The target is holo-[acyl-carrier-protein] synthase from Bullifex, an enzyme that attaches a phosphopantetheine arm to acyl carrier protein.

Target sequence: MLSTGIDIVKNSRFDNISDRLRDHLFTDYEIENSNGKSEYYASRFASKEAFVKALGTGFIKNITPKCIEVRKNSNNQPYLVLTKDILDMIGSREVSLSISHEKEYSVAMVVIS

Starting binder sequence: NFNLDLSPLIDDEEAFAREVLAAMPNPTPEQIGAAQDAIRGLFGQRREDKEKDGMPKKDMQGIANKAIAALFRLLNQ

The 77-residue minibinder lays two helices across the target's strands. Helix 2 follows the target from L2 to I8, while helix 3 covers target S96 to S98, H101 to K103, Y105, V107, M109 and V111. Every structure and binding outcome here is computed rather than measured. Mutations are always in the binder, and each variant is built from and compared with the incumbent, the best design so far.

Problem. In helix 2, G41 grazes target I6, while Q45 rests against target D7 and I8 and hydrogen-bonds to the I8 backbone. What do G41D and Q45L do?

Solution. The variant underperforms badly in silico and has no reliable pose. Leucine cannot make the hydrogen bond, which the starting interface may need, but the two effects cannot be separated.

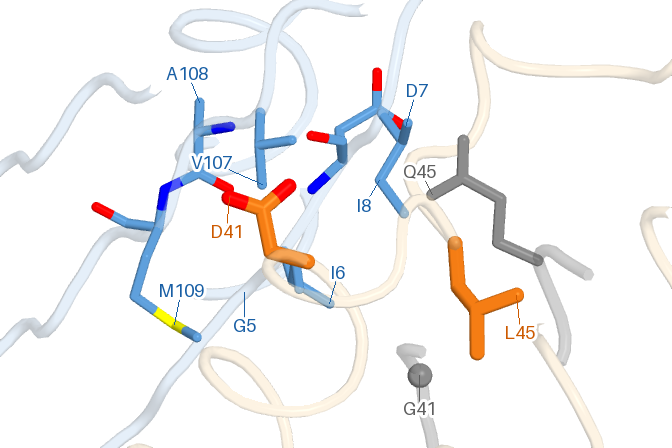
Q45L and G41D overlaid on the earlier pose near target I6, D7 and I8, with old side chains gray, new ones orange and target residues blue. Throughout, dashed lines are the polar contacts of just the one model drawn; the discussion ignores those that don't recur across predictions.

Problem. D37 in helix 2 brushes target T4, and I63 in helix 3 nestles among target I8, E102, Y105 and V107. How do D37T and I63W fare?

Solution. Predicted binding is sharply reduced, and placement becomes uncertain. Tryptophan may be too large for the space isoleucine fills, though D37T could contribute.

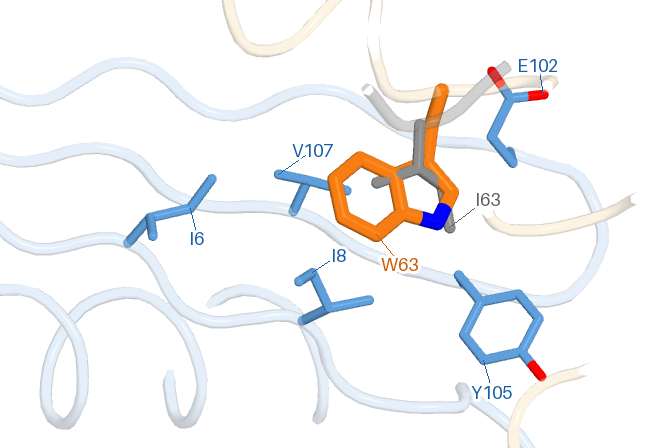
I63W among target I8, E102, Y105 and V107.

Problem. Loop residue P56 skims target Y105. D59 in helix 3 touches Y105 too and forms a salt bridge with target K103. What follows from P56R and D59L?

Solution. The pair is computed to be highly unfavorable, leaving no dependable pose. Losing proline's rigidity, or making the binder more positive beside a target lysine, might be responsible.

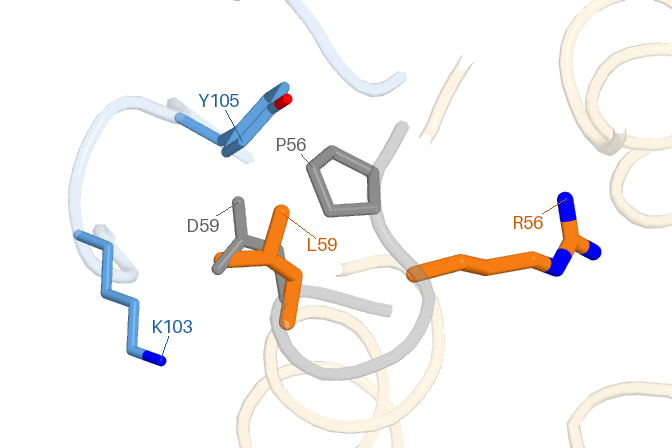
D59L and P56R overlaid on the earlier pose beside target K103 and Y105.

Problem. In helix 2, A34 touches target L2 and makes a backbone hydrogen bond to target T4, while D49 has no steady partner. What about A34V and D49L?

Solution. The variant is predicted to bind better and becomes the incumbent. V34 contacts target L2, S3 and T4, and L49 reaches target I8. Binder D53 now leans on target K10, although D59 loses its salt bridge. Added nonpolar contact probably helps, with the credit shared.

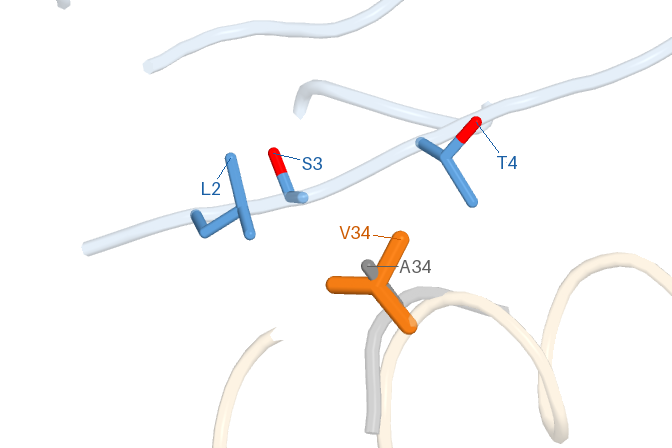
A34V against target L2, S3 and T4.

Problem. E30 in helix 2 touches target L2 and hydrogen-bonds to its backbone. A70 in helix 3 lightly meets target S98 and M109. How do E30D and A70I compare?

Solution. Predicted binding is reduced. The shorter D30 loses the hydrogen bond. I70 presses against target S98, S100 and M109, but binder L75 leaves target L2 and V111, so the extra bulk may lever helix 3 away.

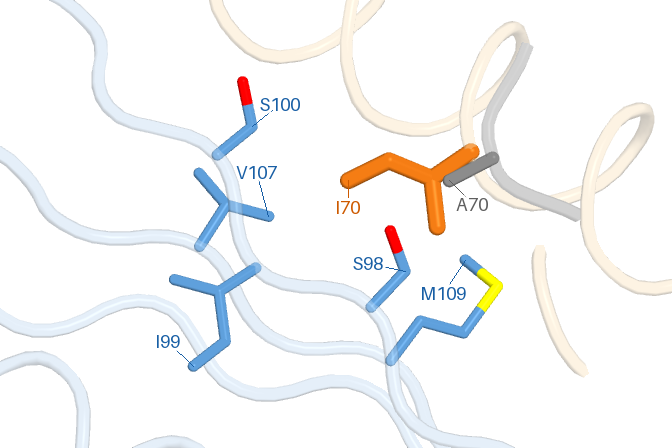
A70I beside target S98, S100 and M109.

Problem. L42 covers target I6, Q45 bonds to the target I8 backbone, and L75 at the end of helix 3 touches target L2 and V111. What happens with L42K, Q45R and L75V?

Solution. The variant is predicted to bind far worse, with no trustworthy pose. Positive charges probably suit the target's isoleucines poorly, especially with target K10 and K53 nearby, and valine also shortens a nonpolar contact.

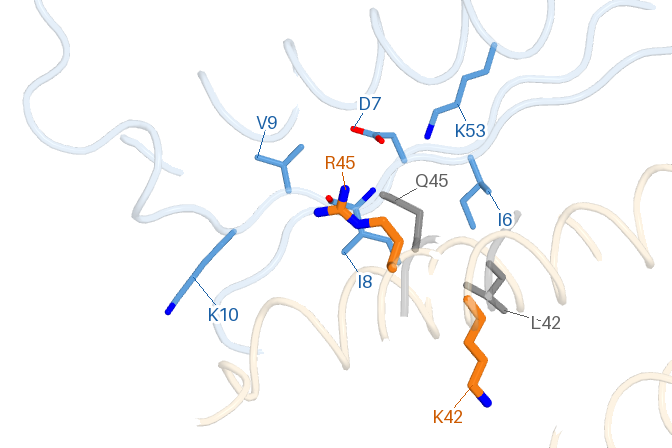
Q45R and L42K overlaid on the earlier pose near target I6, I8, K10 and K53.

Problem. In helix 2, R46 lacks a steady contact, while D53 forms a salt bridge with target K10 and a hydrogen bond with target Y105. A67 in helix 3 grazes target I6 and M109. What do R46L, D53Y and A67S bring?

Solution. This variant outperforms the incumbent in silico and replaces it. L46 meets target I8, Y53 lies against K10 without the old polar bonds, and S67 stays a light contact. Binder Q45 adds a hydrogen bond to the target I6 backbone, and L49 reaches Y105. A broader nonpolar patch plausibly explains the gain, though no mutation is isolated.

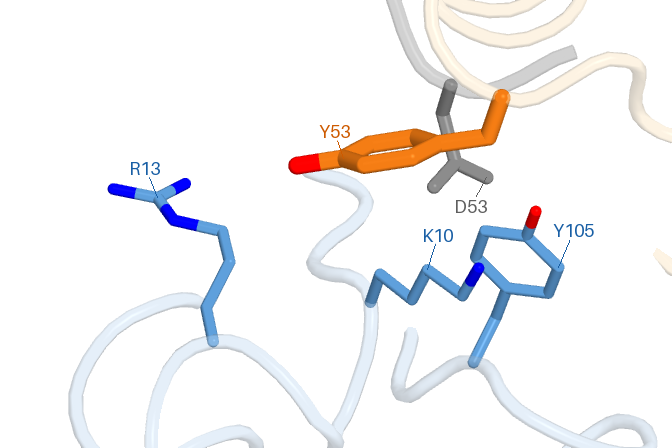
D53Y near target K10, R13 and Y105.

Problem. Loop residue M55 rests on target Y105, D59 touches target K103 near the like-charged target E102, and L71 in helix 3 contacts target M109. How do M55L, D59A and L71I perform?

Solution. They are computed to be strongly unfavorable. L55 and I71 keep their partners, but A59 only brushes E102. Helix 2 loses contacts with target L2, I6 and I8, suggesting that the altered shapes shift the whole binder.

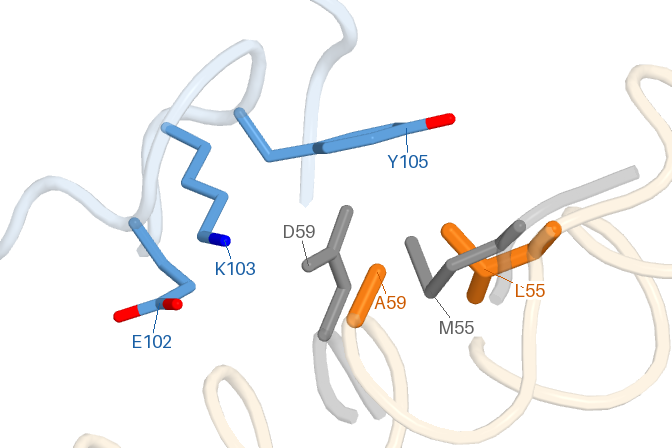
D59A and M55L near target E102, K103 and Y105.

Problem. Neither E19 in helix 1 nor P29 in helix 2 steadily touches the target. What is the effect of E19K and P29E?

Solution. Predicted binding is essentially unchanged, and the incumbent stays. The new residues also make no lasting contact, which probably explains the tolerance.

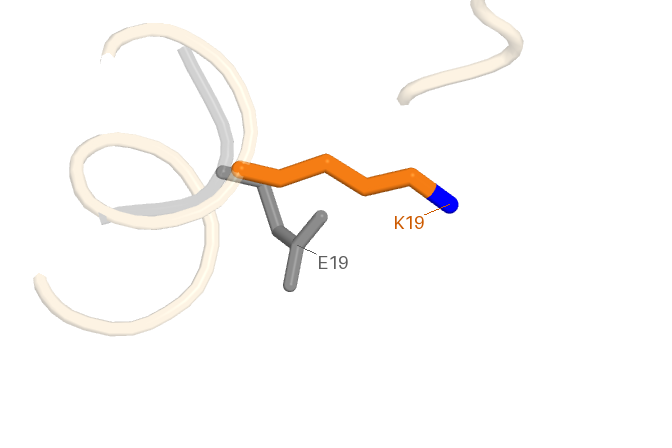
E19K, with no target residue close enough to draw.

Problem. V34 touches target L2 and T4, G41 skims target I6, and Q45 bonds to the target's I6 and I8 backbone. What comes of V34A, G41D and Q45L?

Solution. The variant performs about level in silico and is not adopted. A34 regains its backbone bond to T4, D41 hardly meets I6, and L45 lies along target I6, D7 and I8. G41D with Q45L was very costly in the starting design, so the additions at 46, 49, 53 and 67 may now cushion that pair.

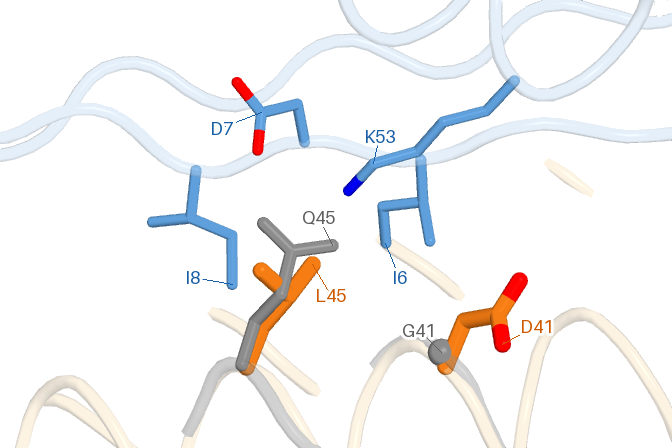
Q45L and G41D near target I6, D7, I8 and K53.

Problem. Binder Y53 leans on target K10, I63 sits among target I8, E102, Y105 and V107, and L75 touches target L2. How do Y53W, I63F and L75Y fare?

Solution. Predicted binding falls steeply, and no convincing pose emerges. All three residues grow. As with I63W, an aromatic ring may crowd position 63, though neither variant tests this alone.

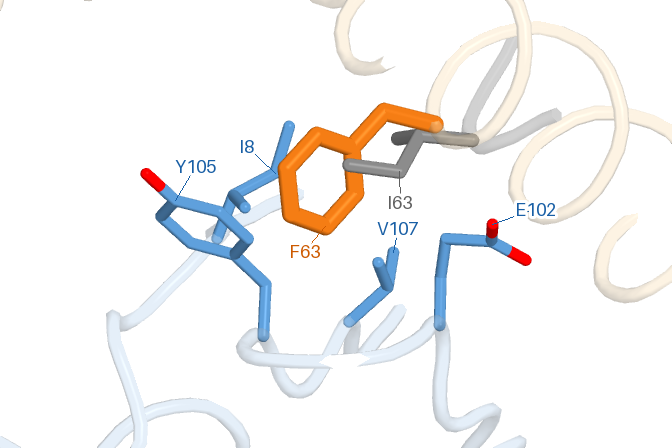
I63F among target I8, E102, Y105 and V107.

Problem. P29 and A35 in helix 2 and A64 in helix 3 have no steady target partners. What do P29E, A35V and A64V do?

Solution. They are computed to be roughly neutral and are not kept. All three remain off the interface, and binder K66 loses its contact with target S100 at little apparent cost.

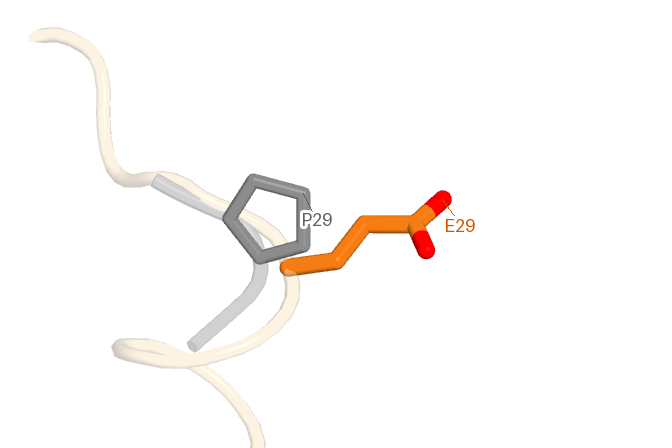
P29E, with no target residue within drawing range.

Problem. Loop residue D11 and P29 make no steady target contact, and G41 grazes target I6. What follows from D11P, P29E and G41E?

Solution. Predicted binding is about the same, so the incumbent stands. E41 contacts I6 and forms a salt bridge with target K53, while binder Q31 leaves target L2. These may offset each other, or an exposed salt bridge may simply be worth little.

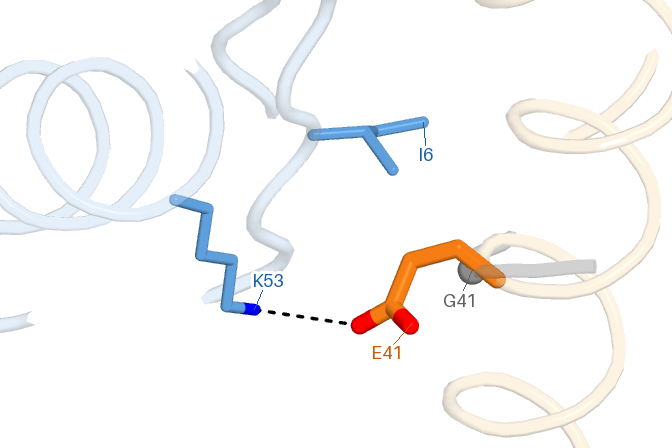
G41E beside target I6 and K53.

Problem. K66 in helix 3 touches target S100, hydrogen-bonds to the target H101 backbone and pairs with target E102. M55 and L71 contact target Y105 and M109, respectively. What about M55F, K66H and L71M?

Solution. The variant underperforms by a wide margin in silico. F55 and M71 keep their partners, but H66 makes only a hydrogen bond to E102, and helix 2 loses contacts with target L2, I6 and I8. Histidine probably lacks the reach and charge to replace lysine, though the other mutations may matter too.

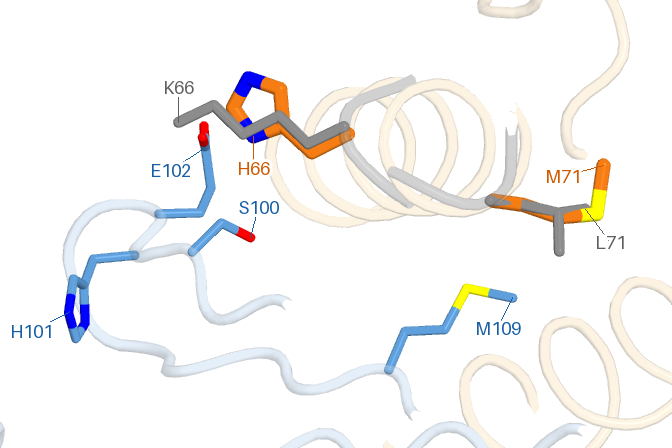
K66H and L71M near target S100, H101, E102 and M109.

Problem. E30 bonds to the target L2 backbone, M55 rests on target Y105, and K66 engages target S100, H101 and E102. How do E30Y, M55Q and K66R compare?

Solution. They are predicted to bind much worse. Y30 leaves L2 for target S113, Q55 hydrogen-bonds to Y105, and R66 keeps both the H101 bond and the salt bridge. Positive charge at 66 therefore seems insufficient. Binder Q31, Q45 and L46 each lose an interaction, pointing to a displaced helix 2.

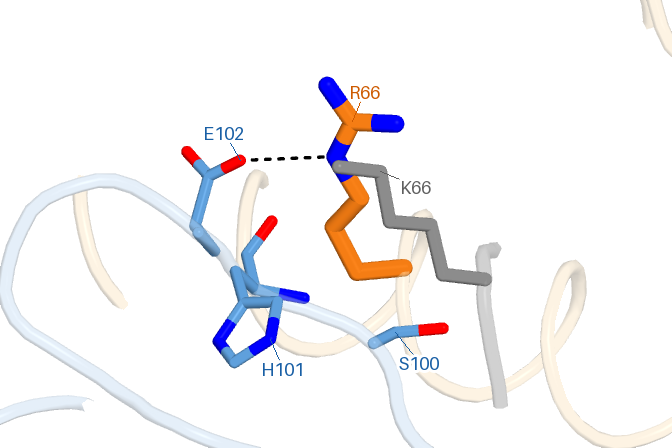
K66R beside target S100, H101 and E102.

Problem. Binder Y53 contacts target K10, K66 pairs with target E102, and L75 touches target L2. What happens with Y53M, K66M and L75V?

Solution. Predicted binding is greatly reduced. M53 and V75 have no steady partners, and M66 spreads over target H101, E102, Y105 and V107 without a salt bridge. Binder E30 and Q31 also release L2. New hydrogen bonds from binder D37 to target T4 apparently cannot offset these scattered losses.

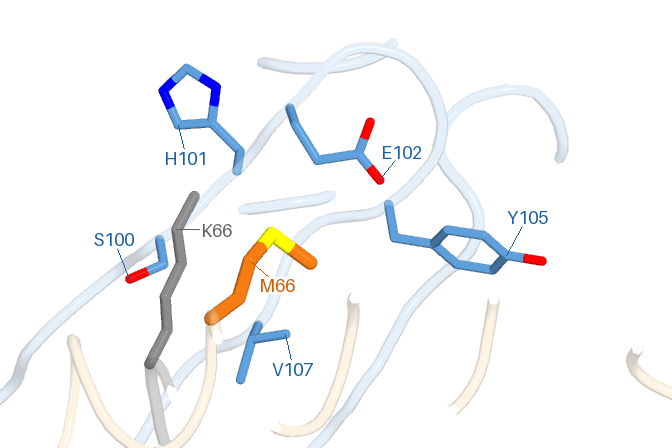
K66M near target S100, H101, E102, Y105 and V107.

Problem. A38 in helix 2 brushes target T4 and I6, G41 skims I6, and Q45 bonds to the target's I6 and I8 backbone. What do A38G, G41L and Q45Y do?

Solution. The combination is computed to be very unfavorable. G38 remains a light contact, L41 meets I6, and Y45 hydrogen-bonds to target D7 and K53 in place of glutamine's backbone bonds. The contacts alone do not explain so large a drop; glycine may weaken the helix.

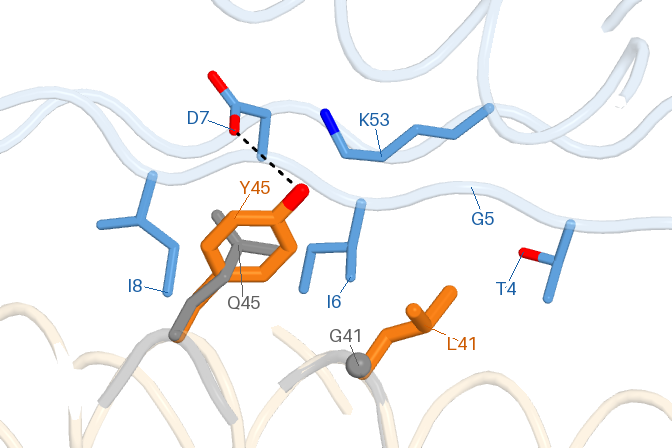
Q45Y and G41L near target I6, D7, I8 and K53.

The best design carries A34V, R46L, D49L, D53Y and A67S. It is predicted to bind far better than the start, with a confidently modelled interface.

Final binder sequence: NFNLDLSPLIDDEEAFAREVLAAMPNPTPEQIGVAQDAIRGLFGQLRELKEKYGMPKKDMQGIANKSIAALFRLLNQ

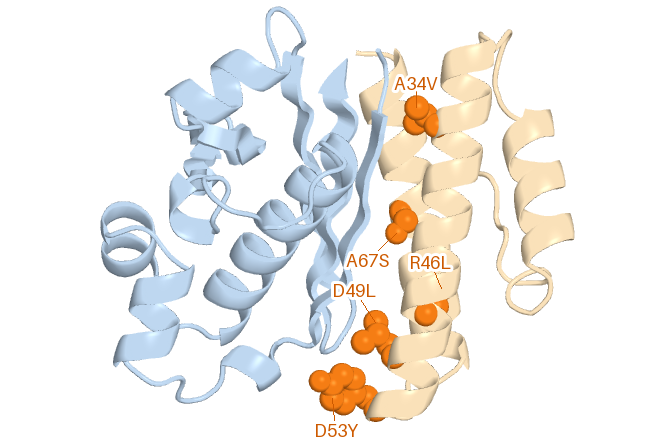
The final complex, with the target pale blue, the binder pale orange and side chains that differ from the start as orange spheres.

Against this target, the predictions favor nonpolar coverage of the strands, edged with polar bonds. Helix 2 places L42 on target I6, L46 and L49 on target I8, Y53 along target K10, and valine or perhaps alanine at 34 by target L2. Helix 3 supplies aliphatic I63 near target V107, L71 and L74 over target M109, and L75 at L2, while the loop's M55 covers target Y105.

The favored polar residues are E30, long enough to reach the target L2 backbone, and K66 beside target H101 and E102. Q45 bonds to the target's I6 and I8 backbone, although leucine is tolerated there in the improved background.

Because mutations came in groups, the cautions are inferences. The predictions argue against aromatics at 63, extra bulk at 70, positive charges at 42 and 45, and replacing M55, D59, K66 or L75. Changes away from the interface make little computed difference, and a new contact or salt bridge does not by itself improve predicted binding.